# Mutating a nanobody against a GYD domain-containing protein

The target is a GYD domain-containing protein from Chloroflexota: MSYYLTQASYSSEAWMAQIKNPENRFEKLRPMLDGHGVEIIQAFFAFGEYDLVIIFSAPDEKTIASVLMTVAGSGAISQMKTTALMAIEEGIDALKAAGSVNYSPPTAN

The starting nanobody, numbered sequentially along its chain, is: QVQLQESGGGLVQAGGSLRLSCAASGSISNILQLGWYRQAPGKLRELVAAILGNGSIYYADSVKGRFTISRDNAKNTVYLQMNSLKAEDTAVYYCNALDPEDGEFENYWGQGTQVTVSS

Backbone model:
Amino acid sequence: MSYYLTQASYSSEAWMAQIKNPENRFEKLRPMLDGHGVEIIQAFFAFGEYDLVIIFSAPDEKTIASVLMTVAGSGAISQMKTTALMAIEEGIDALKAAGSVNYSPPTAN
Amino acid sequence: QVQLQESGGGLVQAGGSLRLSCAASGSISNILQLGWYRQAPGKLRELVAAILGNGSIYYADSVKGRFTISRDNAKNTVYLQMNSLKAEDTAVYYCNALDPEDGEFENYWGQGTQVTVSS
Repeated sequence: MSYYLTQASYSSEAWMAQIKNPENRFEKLRPMLDGHGVEIIQAFFAFGEYDLVIIFSAPDEKTIASVLMTVAGSGAISQMKTTALMAIEEGIDALKAAGSVNYSPPTAN
Repeated sequence: QVQLQESGGGLVQAGGSLRLSCAASGSISNILQLGWYRQAPGKLRELVAAILGNGSIYYADSVKGRFTISRDNAKNTVYLQMNSLKAEDTAVYYCNALDPEDGEFENYWGQGTQVTVSS
């Protein structure tokens, strides 16, 4: 399982629907998300360039991309940016691996 | 409003084939996902196959290579061709359409059609 950060904004039409009938829109997506093995870890309204911040887990990048591109094409989302995440411990392991490569800096003080 | 009606279920011997049909009444032209779920007694509902709005096709690992999803836009119908059926494919099969109308997501479900695979 891999993790992804999605930042998204509602279209004007989607905002009007939310104001008229406030509810958790993610629950209506749940059958689709569950079917593809995509889970919402956390979701928040945001105050800034984007309206929503969501952390997903998904089996792989192709799966989450297909699901999110489909949602983005629905007309409910005016912009969307998704970033693949790496756990801090995995990042530290990568740093240790880089440090074990036999590399001499071109300049040393 | 979309209404979905499945047909084509029944009893079949292992190794056999069935073709499920799902006729839609109402527009399905702007659908996020159009596909088939199944639920066996005492188990959670699972997605079997789907056509996403972007044209991508999904199959569950358990059915890859055996099942084929297709749609006929002229007939407003989605199909599931099920080949090389196994006992574990026994379930009620539901047609589903996820509609993103006006910034809201709405799921439409058929009544289900029973598929029974005898060994």

Nothing here is measured at the bench, as the structures and the effects on binding are all computed predictions.

## Round 1: G53S and E104L

Predicted affinity rises with G53S in CDR2 and E104L in CDR3, and both are kept. The binder's E104 rests against target R25, near the similarly charged E23. L104 still touches R25, adds a backbone hydrogen bond to it and reaches target A17 and Q18. Nearby, binder E106 gains a salt bridge to target R25, and binder F105 meets target V71. Position 53 only grazes target T70 either way, so the contacts point toward CDR3, though the pair cannot be separated.

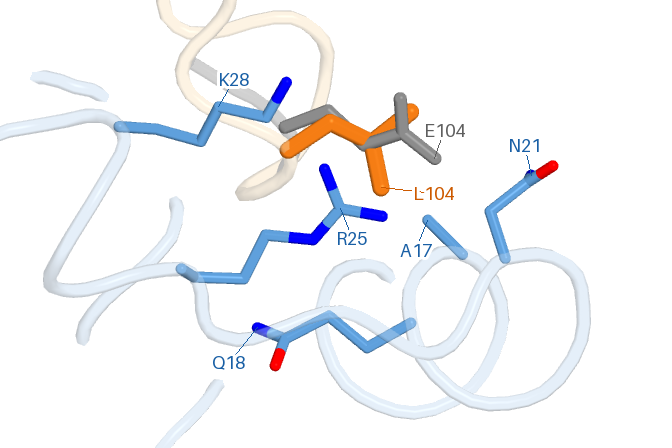
E104L beside target A17, Q18 and R25, with the old side chain gray, the new one orange and the target's residues blue. Only one of the repeated predictions is pictured each time, with dashes for its possible hydrogen bonds; some don't hold up in repeat predictions, and the text doesn't count them.

## Round 2: N54T

N54T, also in CDR2, makes predicted affinity rise and joins the running best. The asparagine only brushes target S66 and T70, whereas threonine settles against T70. Its branched side chain carries a methyl group, which may fit this helix surface more closely.

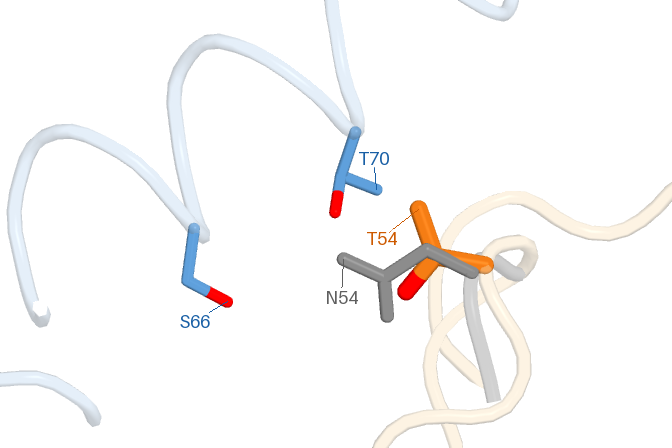
N54T next to target S66 and T70.

## Round 3: L104F and E106T

With L104F and E106T, predicted affinity falls, so neither stays. The phenylalanine keeps target A17 and R25 and trades Q18 for N21, but lacks the backbone hydrogen bond. Threonine at 106 has no lasting contact, giving up the salt bridges to target R25 and K28. Losing charge pairing at this basic patch is a plausible cost, although the ring could also contribute.

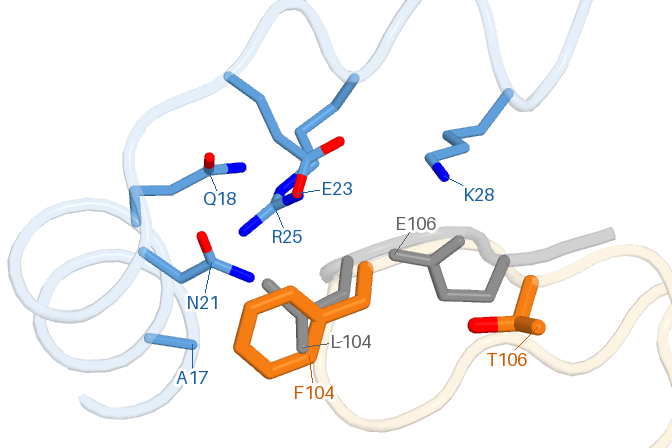
L104F and E106T with target A17, N21, R25 and K28.

## Round 4: P100Y

P100Y alone makes predicted affinity fall sharply, and the running best is unchanged. The CDR3 proline lies against target S74, while the variant cannot be placed reliably on the target. Replacing proline changes both bulk and backbone freedom, but there are no trustworthy new contacts to explain the result.

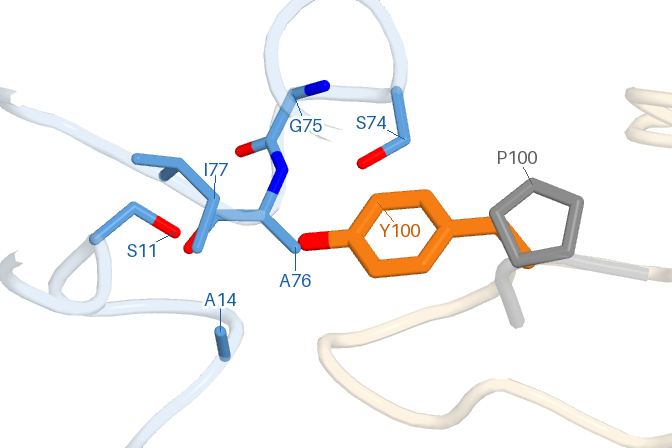
P100Y overlaid on the earlier design's pose, near target S74, G75 and A76.

## Round 5: L98F and L104W

The CDR3 pair L98F and L104W brings a steep fall in predicted affinity and is dropped. In the running best, L98 touches target M32, and L104 lies along target A17, Q18 and R25. The variant has no convincing bound arrangement. Either aromatic side chain may be too large for the space its leucine occupies.

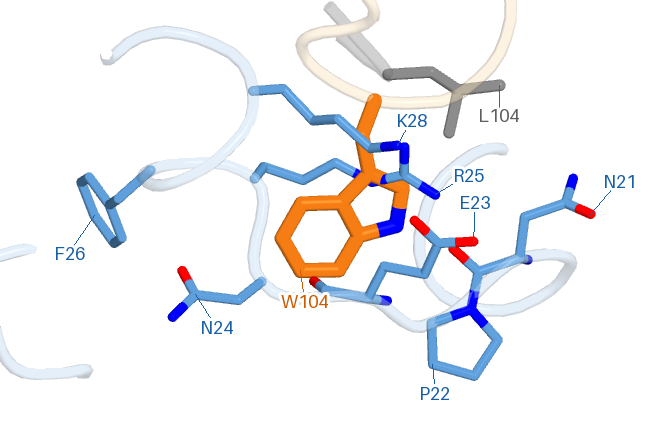
L104W superimposed on the earlier design's pose, with target N21, E23, R25 and K28.

## Round 6: I28L, P100Y and F105W

Combine I28L, P100Y and F105W, and predicted affinity rises, giving a new running best. Where proline touches only target S74, Y100 spreads over S74, G75 and A76 and hydrogen-bonds to target E13 and the G75 backbone. W105 retains phenylalanine's contacts with target L29, V71 and A76, reaches R25 and hydrogen-bonds to S74, which a phenyl ring cannot do.

In CDR1, position 28 has no steady contact before or after, but binder N30 gains a hydrogen bond to the target's S74 backbone. Binder L104 loses its backbone bond to target R25.

The same tyrosine fares badly alone in round 4, so its value appears to depend on its neighbours. Perhaps W105 helps seat the loop, though I28L cannot be ruled out.

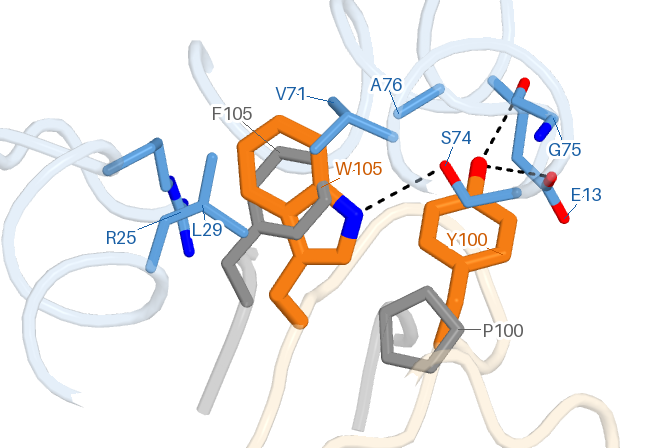
F105W and P100Y among target E13, L29, V71, S74, G75 and A76.

## Round 7: L32I and W105F

Predicted affinity falls steeply with L32I and W105F, and both are discarded. In CDR1, isoleucine touches target T70 and S74 just as leucine does. F105 keeps target L29 and A76 and picks up K28, but loses R25, V71 and the hydrogen bond to S74. The bonds from binder N30 to target S74 and from binder Y100 to target E13 also vanish. This fits the idea that tryptophan supports a wider network, although L32I may share the blame.

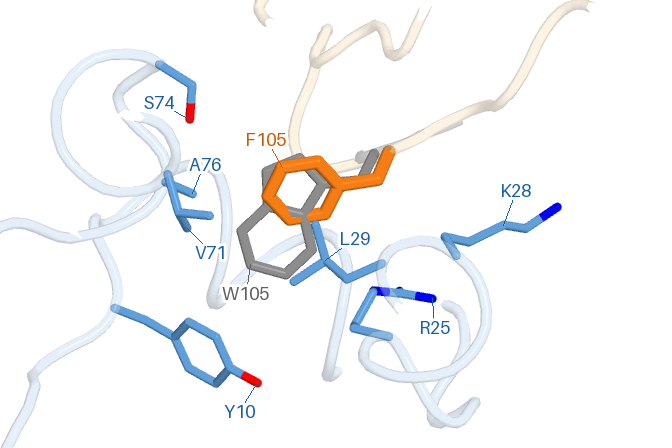
W105F with target R25, K28, L29, V71, S74 and A76.

## Round 8: L52R

L52R causes a large fall in predicted affinity, so leucine stays. This CDR2 residue sits against target H36 and S66, and with arginine there the complex has no dependable structure. A long, charged side chain is probably hard to accommodate where a compact nonpolar one fits.

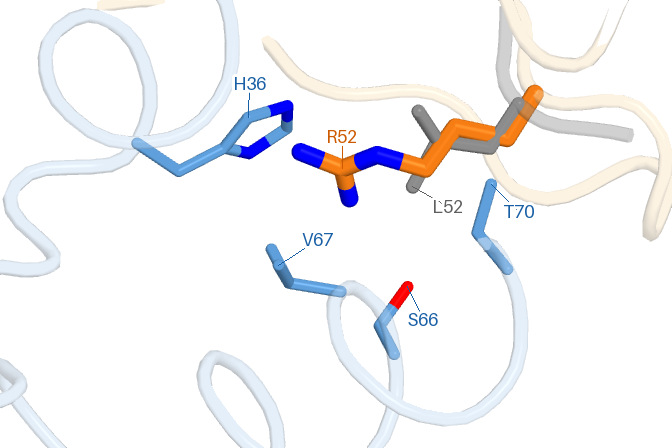
L52R placed on the earlier design's pose, beside target H36, S66, V67 and T70.

## Round 9: L52F and E106R

With L52F and E106R, predicted affinity falls far below the running best, which stands. The variant's placement is too uncertain to read contacts from. Phenylalanine may crowd leucine's site by target H36 and S66, while arginine at 106 replaces a salt-bridge partner of target K28 with a like charge. Either could be costly.

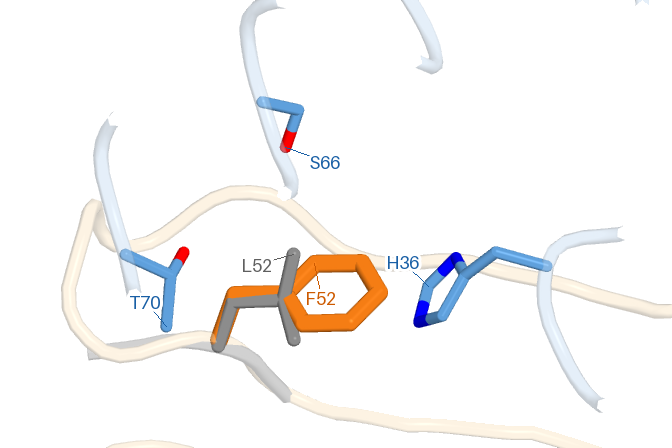
L52F overlaid on the earlier design's pose, near target H36, S66 and T70.

## Round 10: L32F, T54G and L104Y

L32F, T54G and L104Y alter every CDR at once, and predicted affinity falls heavily. None is kept. Beforehand, binder L32 touches target T70 and S74, binder T54 touches target M69 and T70, and binder L104 touches target A17. No reliable binding geometry emerges afterwards, so the cost of adding rings cannot be told apart from that of removing threonine's side chain.

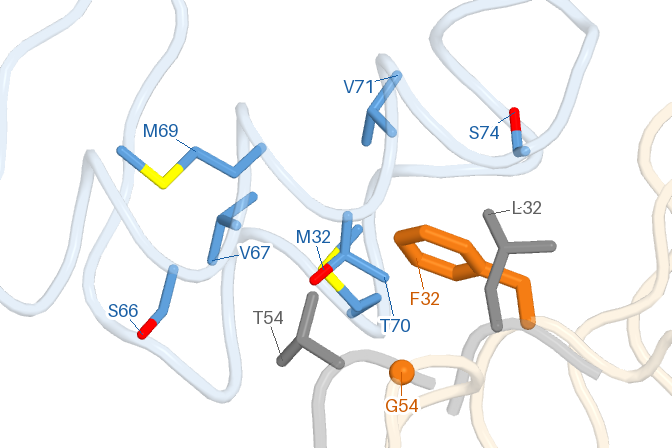
L32F and T54G with target M69, T70 and S74.

## Round 11: T54I and L104D

Predicted affinity rises with T54I and L104D, and both carry forward. Isoleucine shifts position 54's contacts along the target helix, from M69 and T70 to S66 and M69, offering the methionine a nonpolar partner. L104, by now touching only target A17, gives way to an aspartate that forms salt bridges with target R25 and K28. Binder W105 also gains a backbone hydrogen bond to target K28.

Like the original glutamate, D104 lies near target E23, so that like charge is evidently tolerable. The shorter acid seems better placed to pair with the basic residues, though its share of the gain is not isolated.

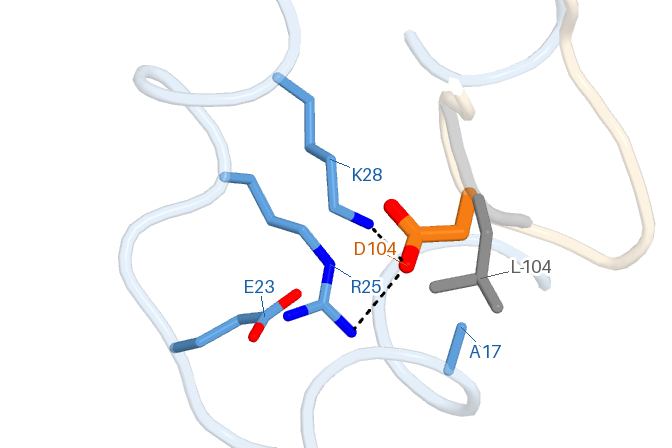
L104D among target A17, E23, R25 and K28.

## Round 12: N30D and L98I

N30D and L98I make predicted affinity fall and are set aside. Binder N30 hydrogen-bonds to the backbone of target S74, whereas aspartate holds no steady contact, possibly because it lacks the amide's hydrogen-bond donor. I98 still touches target M32, and binder N107 gains contact with target P31. The visible loss is at position 30, but the new branching at 98 may matter too.

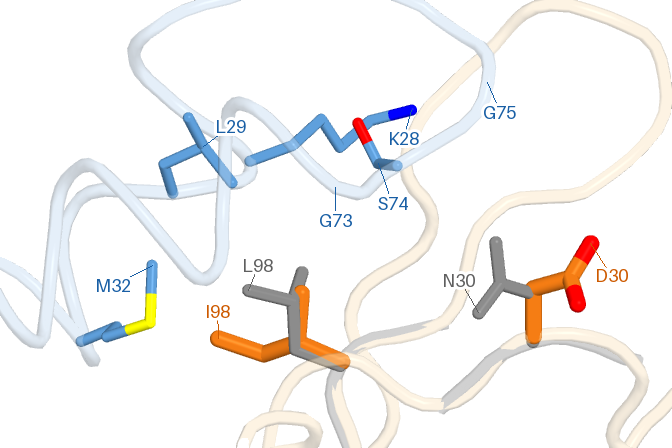
L98I and N30D with target M32, G73, S74 and G75.

## Round 13: S53R

After S53R, predicted affinity falls, and the running best keeps its serine. S53 only skims target T70, while arginine reaches the backbone of target G73 and makes a hydrogen bond. The contacts do not explain the decline. Immobilizing and partly desolvating a long, charged side chain might cost more than the bond returns.

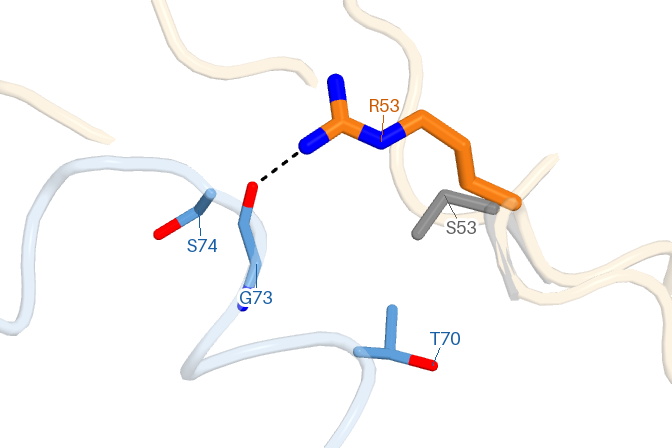
S53R near target T70, G73 and S74.

## Round 14: L98T

L98T leads to a fall in predicted affinity and is not retained. Leucine lies against target M32, which the smaller, more polar threonine hardly reaches. Binder L32 picks up target M32 and V71, and binder N107 picks up target P31, apparently without making up the difference. This lone mutation suggests that position 98 needs enough nonpolar reach to cover the methionine.

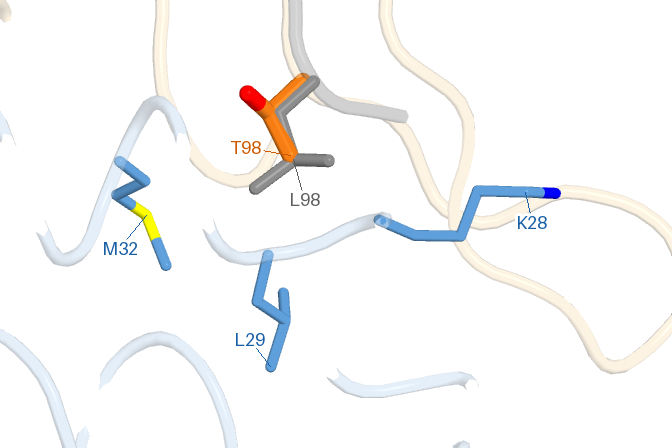
L98T beside target K28, L29 and M32.

## Round 15: Y100N and D102N

Predicted affinity falls with Y100N and D102N, leaving the running best in place. N100 touches target S74 and bonds to its backbone, but gives up tyrosine's hold on target E13, G75 and A76. N102 removes a like charge near target E13. Elsewhere, binder L32 loses target T70, and binder D104 loses its packing against target R25 and its salt bridge to K28. Any electrostatic relief seems outweighed by these losses.

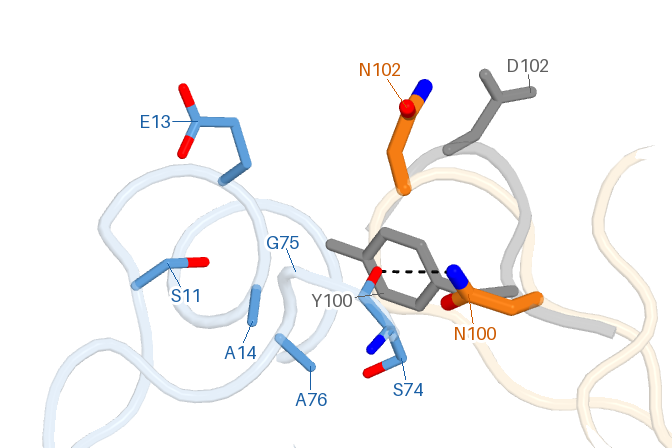
Y100N and D102N with target E13, A14, S74, G75 and A76.

## Round 16: L32I, Y100W and W105F

Together, L32I, Y100W and W105F make predicted affinity fall, and none is adopted. I32 adds target M32 to leucine's contacts. W100 still covers target S74 through A76 and reaches A14, but exchanges tyrosine's hydrogen bonds for a bond to the S74 backbone. F105 again loses target R25, V71 and the bond to S74.

The fall is milder than in round 7, which shares L32I and W105F. The running best has changed since then, however, so Y100W cannot be credited with softening it.

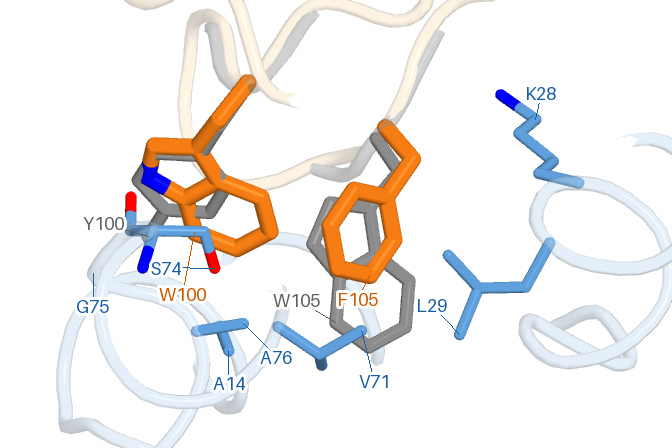
W105F and Y100W among target A14, L29, V71, S74, G75 and A76.

## Round 17: Y100F, D102L and G103L

Y100F, D102L and G103L make CDR3 more hydrophobic, and predicted affinity falls sharply. The running best stands. F100 still covers target S74 through A76, but the hydrogen bonds to target E13 and G75 disappear along with the hydroxyl. L102 sheds the like charge near target E13 and finds no lasting partner. L103 presses against target E13 and A17, which glycine only brushes. The missing hydroxyl and the loss of glycine's flexibility are both plausible causes.

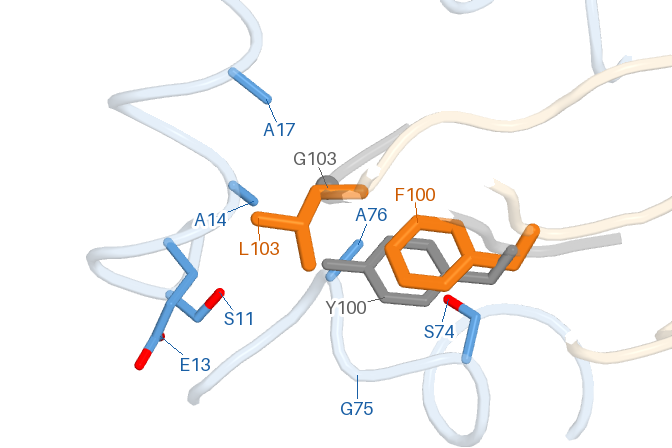
Y100F and G103L with target E13, A17, S74, G75 and A76.

## Round 18: L32Y and Y58N

With L32Y and Y58N, predicted affinity falls a long way, and both are rejected. The nanobody sits differently on the target. Position 32 leaves target T70 and S74 to touch M32 and hydrogen-bond to H36. In CDR2, Y58 lies against target H36 and bonds to the G35 backbone, whereas asparagine bonds to the backbone of target D34. Adding a ring at one site while removing one at another may upset the original fit.

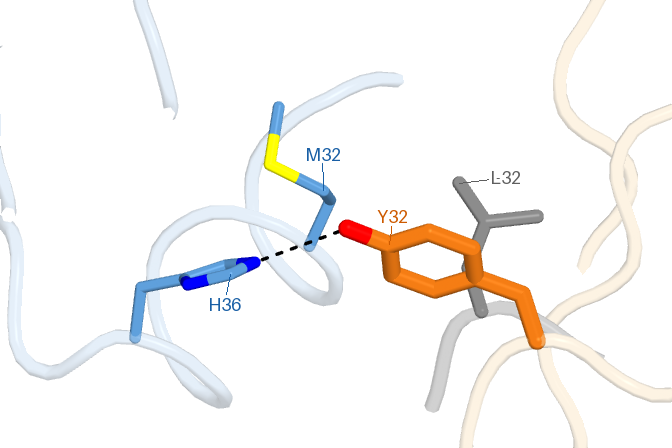
L32Y near target M32 and H36, with the old binder overlaid on the new pose.

## What the predictions favor

The best design overall comes from round 11: QVQLQESGGGLVQAGGSLRLSCAASGSLSNILQLGWYRQAPGKLRELVAAILSIGSIYYADSVKGRFTISRDNAKNTVYLQMNSLKAEDTAVYYCNALDYEDGDWENYWGQGTQVTVSS

It differs from the start by I28L, G53S, N54I, P100Y, E104D and F105W, and its predicted affinity is far higher.

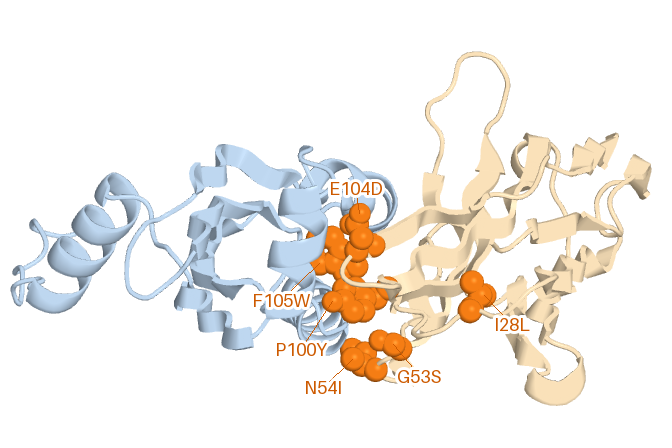
The whole final complex, with the target pale blue, the binder pale orange and side chains that differ from the start as orange spheres.

Around target S74 to A76, the predictions favor aromatic side chains that also hydrogen-bond: binder Y100 and W105 together, supported by the N30 amide. At target R25 and K28 they favor well-placed acids, supplied by binder D104 and E106.

Medium-sized aliphatic residues suit the helical surfaces. Binder L32 meets target T70 and S74, binder L52 meets target H36 and S66, binder I54 meets target S66 and M69, and binder L98 covers target M32. The binder's unchanged Q33, Y37, L47, Y58, N107 and W109 line the target from K28 to H36, though only Y58 among them is ever varied.

The predictions argue against arginine at binder positions 52 and 53, a small polar residue at 98, and P100Y on its own. Combinations that put rings at 32, 52, 98 or 104, or strip hydrogen-bonding groups from Y100 or W105, also lower predicted affinity. An added contact is not enough by itself, so judge each mutation alongside its neighbours.